# Replacements in a nanobody against an ArsR family regulator

The target was a DNA-binding transcriptional regulator of the ArsR family from Actinomycetes, possibly one domain of it.

Target sequence: MATLWALAPSLDATALRSLFGASRAALLGFLGEPLPTVELARRLKVAPSAVSQHLRVLYATGLVTRARGGRHVLYRRSRLGDQLVV

Starting nanobody, numbered sequentially along the chain: QVQLVESGGGSVQAGGSLRLSCAASGSISSFLAVGWYRQAPGKQRELVAAIFRGGITDYADFVKGRFTISRDNAKNTVYLQMNSLKPEDTAVYYCKALLLIDRTTYRLGDYWGQGTQVTVSS

Structure prediction before any mutation:
């Protein structure tokens, strides 16, 4: 039996948290601008290694991109990631 | 219209196995993320496992290697293989999905299934 409910899809922070968890949802919120892992770790108040693990999921999912910014890799939301943070 | 259809629930004895399926009906491009949740009577709904586009998976600690989440993108279906089942696994299992509905327009949706009962007898 199929359940039918969504005629107009909507996304919010709750949907992000339920599947990605609070930390990954927060990271997506920060990543409207390019940021390095150490700054994201500072904002989340966790070790950089924990942020790197979250970014691996977000990058593999296609929600963030990365690029070199001098000595550091900078992450930001992809075009798809921007759709999730509306 | 997009709908999530769970199947594969039922009754088994402890030590047995079940395979749950969550299929998206309707026209979608892909799953971005799919999770299985469970809710036992009197308890809050809890995440069991999740799979993300790109193939990375997460499991709750209580799974302890007994369950495997996987997907078949051609069928728009996600599976939860549940082995070594225990009476404590008795619950209604729900899939929740974040779907990419249309790749060209970047239209997204998030959906819950209606749930499928899993009962594990001693």
């Amino acid at each position: 039996m199929a359940t039918l409910w969504a005629l107009a899809p909507s996304l919010d922070a709750t949907a992000l948290r339920s599947l990605f968890g609070a930390s990954r949802a927060a990271l997506l919120g920060f990543l409207g601008e390019p940021l390095p892992t150490v700054e994201l770790a500072r904002r989340l108040k966790v070790a950089p290694s924990a942020v790197s693990q979250h970014l691996r999921v977000l990058y593999a999912t296609g929600l963030v991109t990365r690029a070199r910014g001098g000595r550091h890799v900078l992450y930001r939301r992809s075009r798809l990631g921007d759709q999730l943070v509306v | 219209q997009v709908q999530l259809v769970e199947s594969g629930g039922g009754s088994v004895q402890a030590g047995g196995s079940l395979r749950l399926s969550c299929a998206a009906s309707g026209s979608i491009s892909s799953f971005l993320a799919v999770g299985w949740y469970r809710q036992a009577p009197g308890k809050q709904r809890e995440l069991v496992a999740a799979i993300f586009r790109g193939g990375i998976t997460d499991y709750a600690d209580f799974v302890k290697g007994r369950f495997t989440i996987s997907r078949d993108n051609a069928k728009n279906t996600v599976y939860l293989q549940m082995n070594s089942l225990k009476p404590e696994d008795t619950a209604v299992y729900y899939c929740k999905a974040l779907l990419l509905i249309d790749r060209t327009t970047y239209r997204l949706g998030d959906y819950w299934g209606q749930g499928t009962q899993v009962t594990v007898s001693s």

All structures were computer models, and their binding effects were predicted rather than measured.

## 1. R53E

With R53E applied, the predicted interaction with the target weakened. In the starting design, the first reference, CDR2 residue R53 lay against target T61 and formed hydrogen bonds with it. The mutant had no reliable pose, so the long, positive side chain may have suited this spot better than a shorter, negative one.

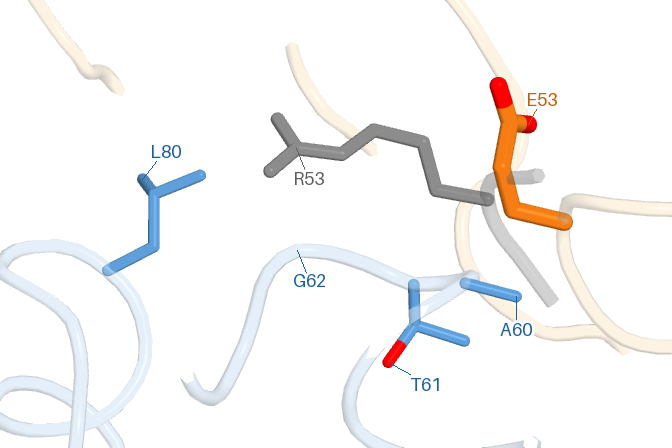
R53E near target A60, T61 and L80, with the old side chain gray, the new one orange and target residues blue. Dashes in these pictures mark polar contacts in a single prediction; a bond that most other predictions lack is treated as absent in the text.

## 2. Y106E

Relative to the reference, Y106E seemed to favor complex formation in the model. In CDR3, Y106 had rested against target R79, L80 and Q83. Glutamate kept the L80 contact, formed a salt bridge with R79 and hydrogen-bonded to Q83 through its own backbone. Pairing with the arginine's charge probably helped, although contacts also shifted elsewhere. This mutant became the reference.

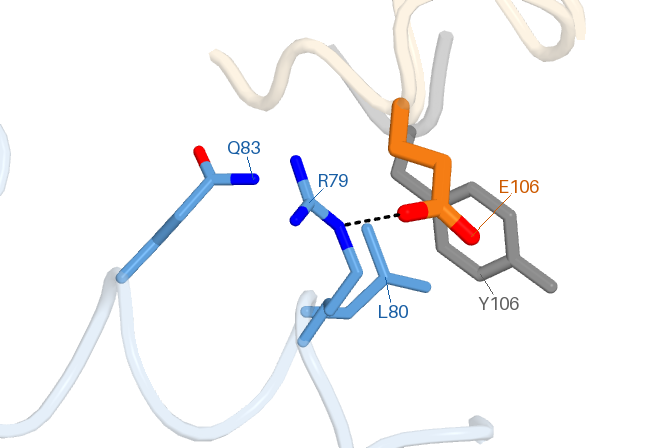
Y106E beside target R79, L80 and Q83, with the old binder laid onto the new pose.

## 3. L32Y

L32Y greatly weakened predicted binding. In the reference, CDR1 residue L32 only grazed target T61 and L63, yet the mutant could not be placed with confidence. Such light contact does not explain the loss, though tyrosine may have been too bulky.

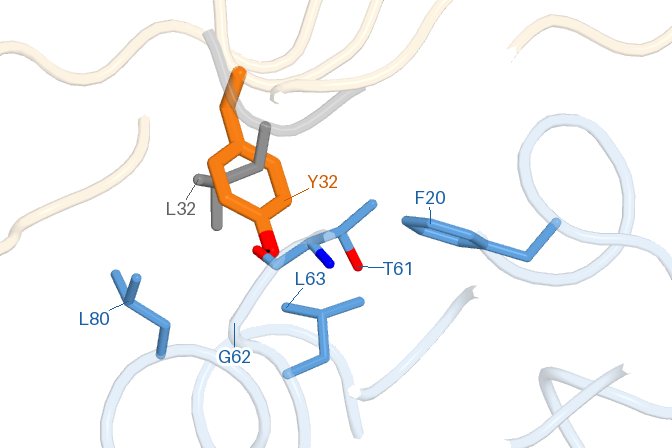
L32Y near target F20, T61, L63 and L80.

## 4. A33Y/G35K

When A33Y/G35K was applied, the modelled interaction became much weaker, with no dependable pose. In CDR1, A33 had sat against target F20, and G35 had brushed target L19. A large ring and a charged chain plausibly crowded these hydrophobic residues, but either replacement could have been responsible.

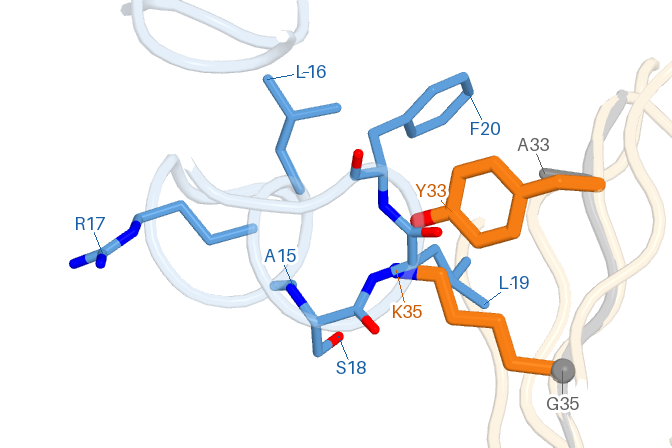
A33Y/G35K near target S18, L19 and F20, with the mutant laid onto the earlier pose.

## 5. D58F

Compared with the reference, D58F strongly disfavored the predicted complex. D58, in CDR2, had formed a salt bridge with target R24. Phenylalanine has no charge to offer the arginine, and no reliable pose emerged. Either the lost charge or the added bulk could have mattered.

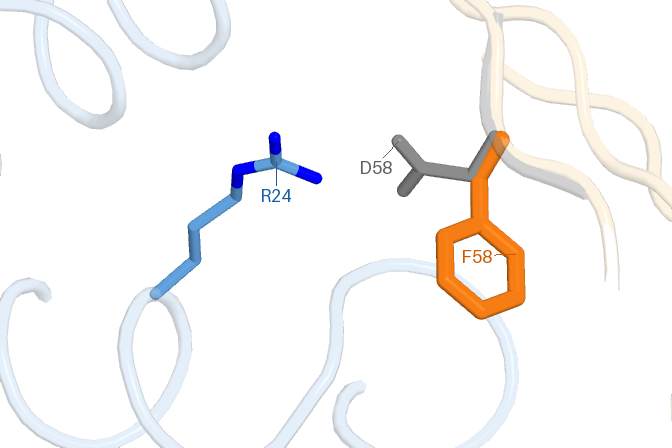
D58F beside target R24, with the mutant laid onto the earlier pose.

## 6. F52T

F52T sharply reduced predicted binding and left the pose uncertain. The ring of CDR2 residue F52 had covered target L19, F20, V57 and T61. Threonine, smaller and more polar, probably could not fill this largely hydrophobic patch.

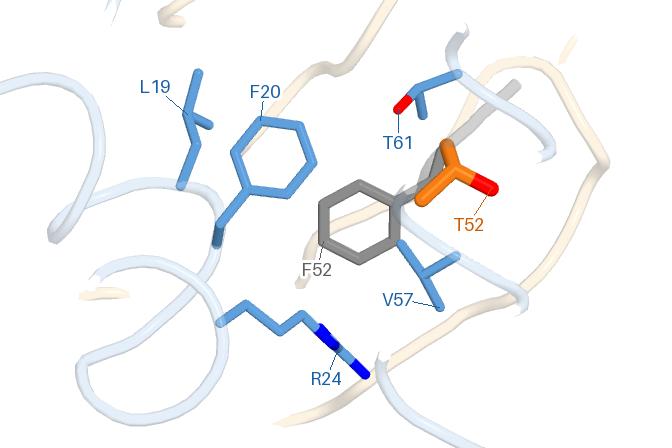
F52T near target L19, F20, V57 and T61, with the mutant laid onto the earlier pose.

## 7. L108F

With L108F in place, the computed interaction weakened greatly. L108, in CDR3, had nestled against target L80, Q83 and L84. Phenylalanine is also hydrophobic, yet it gave no trustworthy pose, suggesting that size and shape mattered here too.

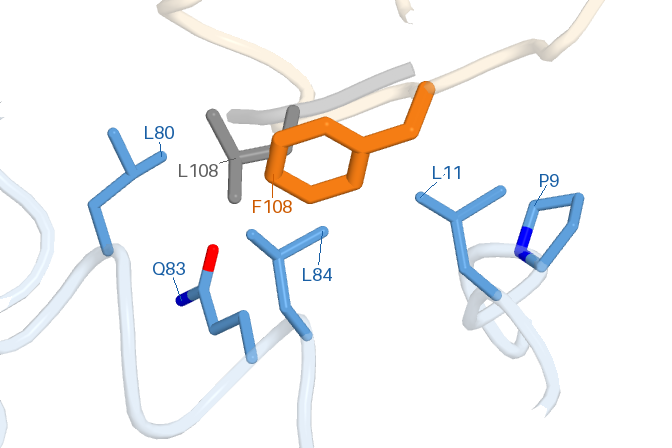
L108F near target L80, Q83 and L84.

## 8. D58G

Relative to the reference, D58G made the predicted complex far less favorable, without a settled pose. Glycine removed the binder's charged partner for target R24 and added no bulk. This pointed to the salt bridge as the common loss, although glycine can also loosen a backbone.

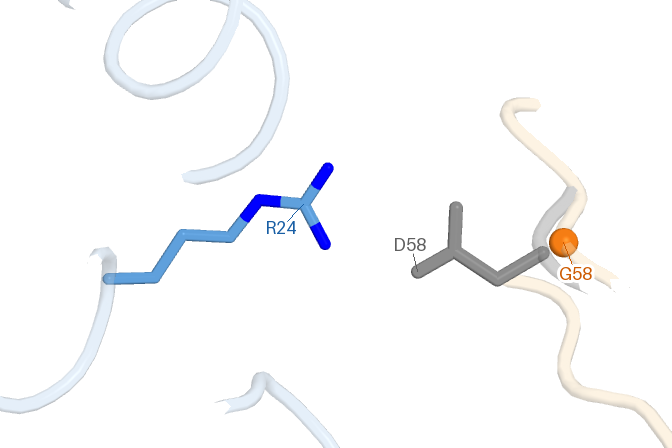
D58G beside target R24, with the mutant laid onto the earlier pose.

## 9. R53H

R53H weakened predicted binding. Binder R53 had hydrogen-bonded to the backbone of target A60 and T61, whereas histidine touched target W5 in a different pose. Like glutamate, it may have lacked the reach and hydrogen-bonding ability that helped arginine hold the original arrangement.

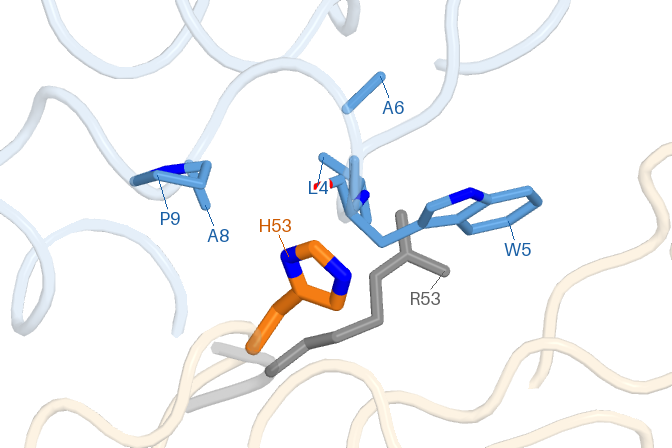
R53H near target L4, W5 and A6, with the old binder laid onto the new pose.

## 10. F52H/L98F

When F52H/L98F was applied, the modelled interaction weakened. Binder H52 still touched target F20 and T61 but lost L19 and V57. In CDR3, L98 had contacted target F20 and L84, while F98 exchanged F20 for L11, A15, L16 and L19. That wider reach did not yield a better design. Poorer hydrophobic coverage at position 52 would agree with F52T, but the two replacements were not separated.

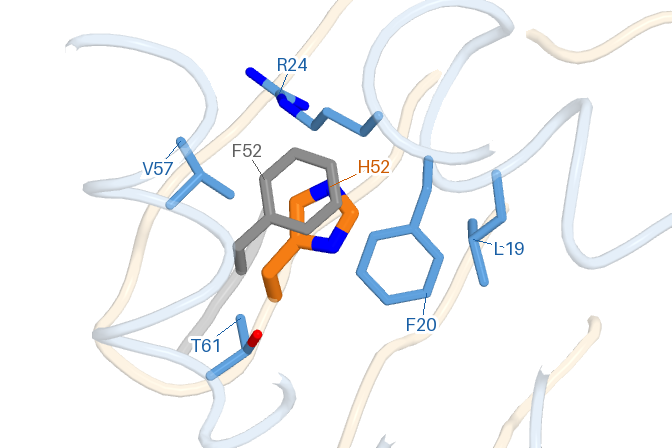
F52H, from the double mutant, near target L19, F20, V57 and T61.

## 11. D58T

Set against the reference, D58T heavily disfavored complex formation in the model, and no dependable pose was found. Threonine is close to aspartate in size and can form hydrogen bonds, but it is neutral. With large, tiny and polar replacements all faring alike, the binder's negative charge opposite target R24 looked essential.

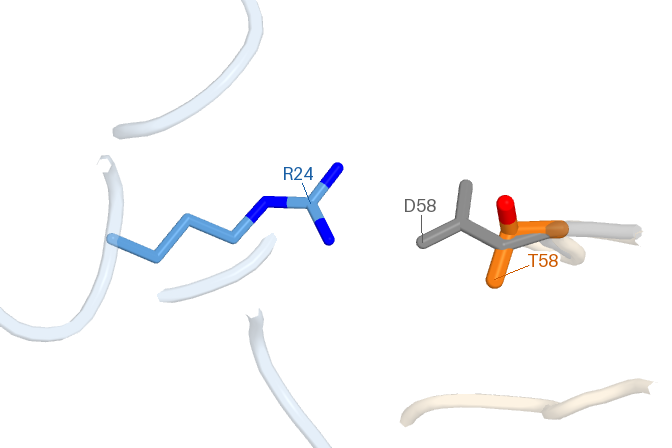
D58T beside target R24, with the mutant laid onto the earlier pose.

## 12. L98I/L108A

L98I/L108A lowered predicted binding. Binder I98 kept target F20 and gained L11 and L19, but lost L84. Binder A108 only skimmed target W5 and L80, where leucine had engaged L80, Q83 and L84. Neither position now covered L84, a plausible cost, though the share of each replacement was unknown.

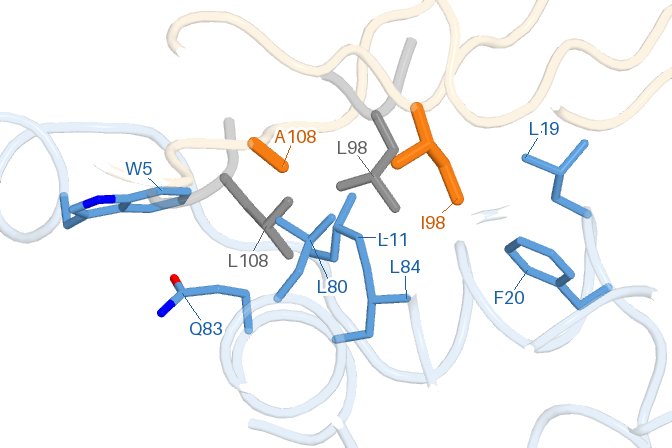
L98I/L108A among target L19, F20, L80, Q83 and L84.

## 13. F52Q/E106D

With F52Q/E106D applied, the predicted interaction became far weaker and the pose unreliable. Glutamine put a polar group where the binder's ring had met target L19, F20 and V57. Aspartate kept the charge at binder position 106 but shortened its reach toward target R79. The earlier results at position 52 made F52Q a likely contributor, without clearing E106D.

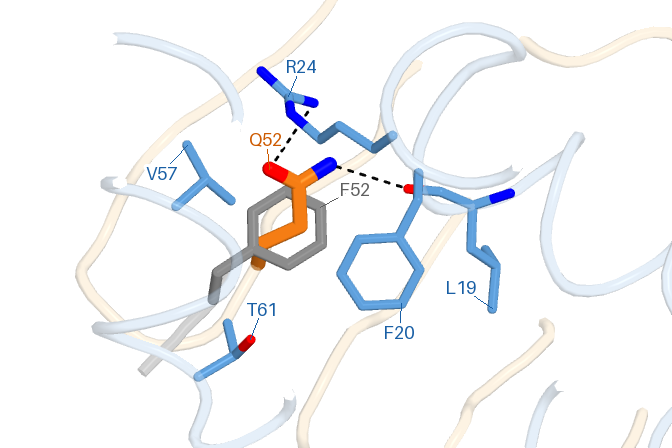
F52Q, from the double mutant, near target L19, F20, V57 and T61.

## 14. A50E/D110H

Relative to the reference, A50E/D110H seemed to disfavor the modelled complex. In CDR2, A50 had hardly touched target L19, and E50 formed a salt bridge with target R24. In CDR3, position 110 traded target A15 for L11, while binder F52 lost its L19 contact. The new charge may have disturbed nearby hydrophobic packing, but the histidine could also have been the cause.

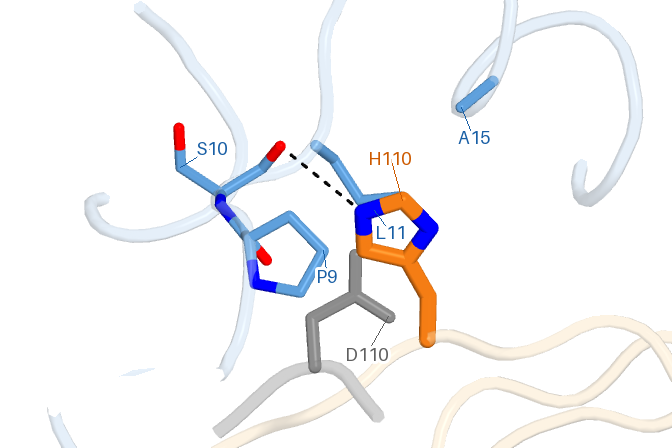
D110H, from the double mutant, near target L11 and A15.

## 15. L108Y

L108Y greatly reduced predicted binding. Like phenylalanine, tyrosine gave no reliable pose in place of the leucine that met target L80, Q83 and L84. This site apparently accommodated a branched aliphatic chain better than a broad ring.

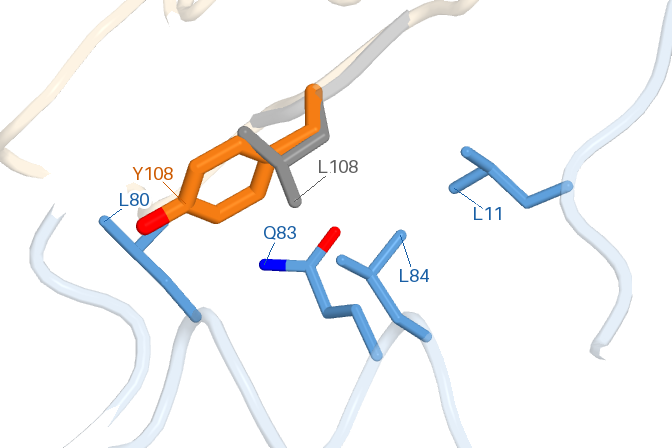
L108Y near target L80, Q83 and L84, with the mutant laid onto the earlier pose.

## 16. R103G

When R103G was applied, the predicted interaction strengthened. Neither residue at this CDR3 position made a lasting contact with the target. Elsewhere, binder A33, R53 and L98 gained packing against target L19, A60 and L16, respectively, while binder Y37 and F52 lost some contacts. These shifts do not clearly explain the gain, though glycine may have let the loop settle differently. The mutant, carrying Y106E/R103G, became the reference.

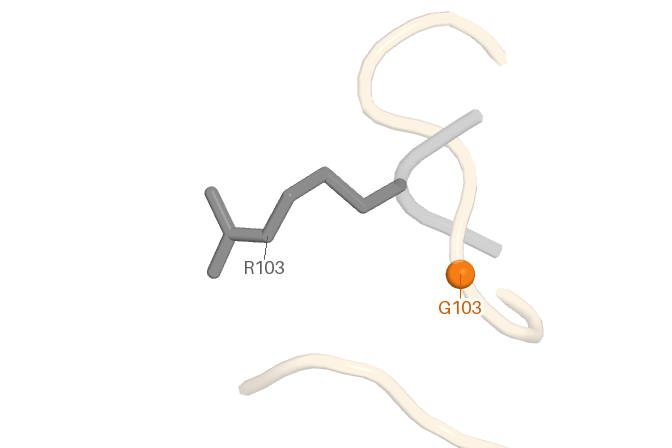
R103G, with the old binder laid onto the new pose and no target residue close enough to draw.

## 17. D110E

Compared with the new reference, D110E made the predicted complex less favorable. Binder D110 had touched target L11 and L16 and hydrogen-bonded to the backbone of D12. Glutamate preserved the hydrogen bond and the L11 contact, but both it and binder L98 lost L16. The longer acidic chain may have loosened packing around that leucine.

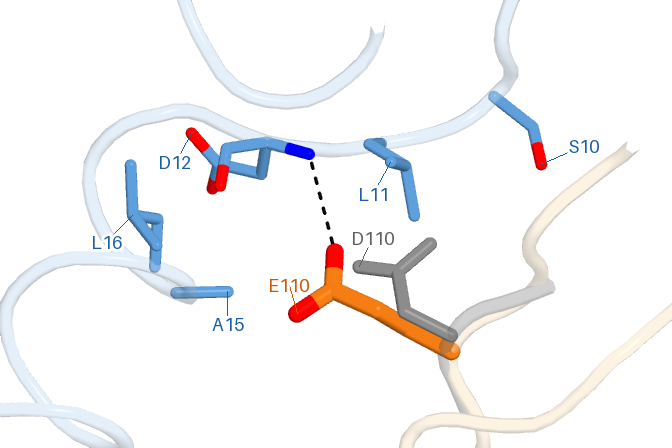
D110E near target L11, D12 and L16.

## 18. I56F/D110F

I56F/D110F strengthened predicted binding. In CDR2, F56 retained isoleucine's contacts with target R56 and V57 and added A60. Binder F110 gave up target L11 and the D12 hydrogen bond, lying instead against A15, L16 and L84. Both rings plausibly buried more hydrophobic surface, although neither was tested alone. Both replacements were kept.

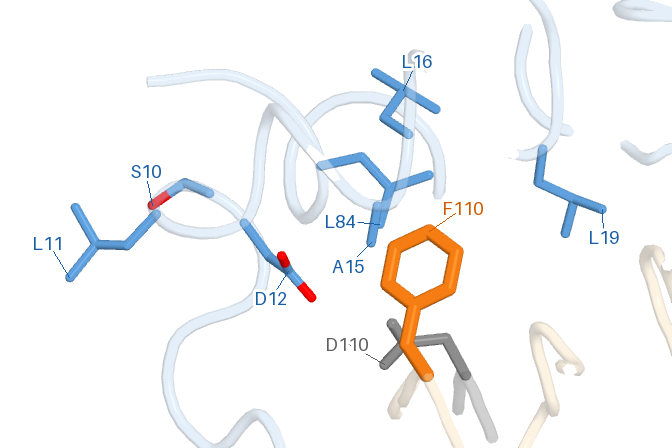
D110F, from the double mutant, near target A15, L16 and L84.

## The final design and what the target favored

The best design carried I56F/R103G/Y106E/D110F. Its predicted binding was far better than that of the starting nanobody, and its interface was modelled with confidence.

Final sequence: QVQLVESGGGSVQAGGSLRLSCAASGSISSFLAVGWYRQAPGKQRELVAAIFRGGFTDYADFVKGRFTISRDNAKNTVYLQMNSLKPEDTAVYYCKALLLIDGTTERLGFYWGQGTQVTVSS

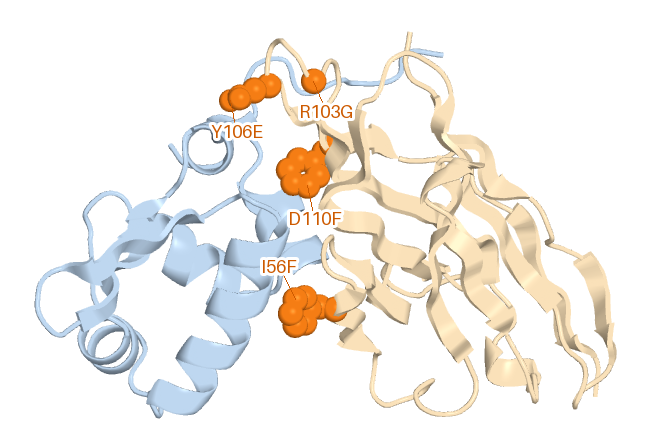
The final complex, with the target pale blue, the binder pale orange and side chains that differ from the start as orange spheres.

The predictions favored well-fitted hydrophobic side chains against the target's helices. Binder position 52 did best with phenylalanine over target F20, V57 and T61, and position 108 with leucine against target L80, Q83 and L84. Binder L98 bridged target F20 and L84, while small residues at 33 and 35 suited the space near target L19 and F20. Phenylalanines at binder positions 56 and 110 were favored as a pair.

Among polar residues, the models preferred aspartate at binder position 58 opposite target R24, and arginine at 53 beside target A60 and T61. Glutamate was favored at binder position 106, although its salt bridge with target R79 was not evident in the final model, where its backbone hydrogen bond to Q83 remained. Glycine at 103 appeared to help indirectly.

The predictions argued against removing the charge at binder position 58, making 52 smaller or polar, putting rings at 108, lengthening the acid at 110, or adding bulk at the CDR1 positions tested. An extra salt bridge or a wider spread of contacts did not by itself ensure better predicted binding.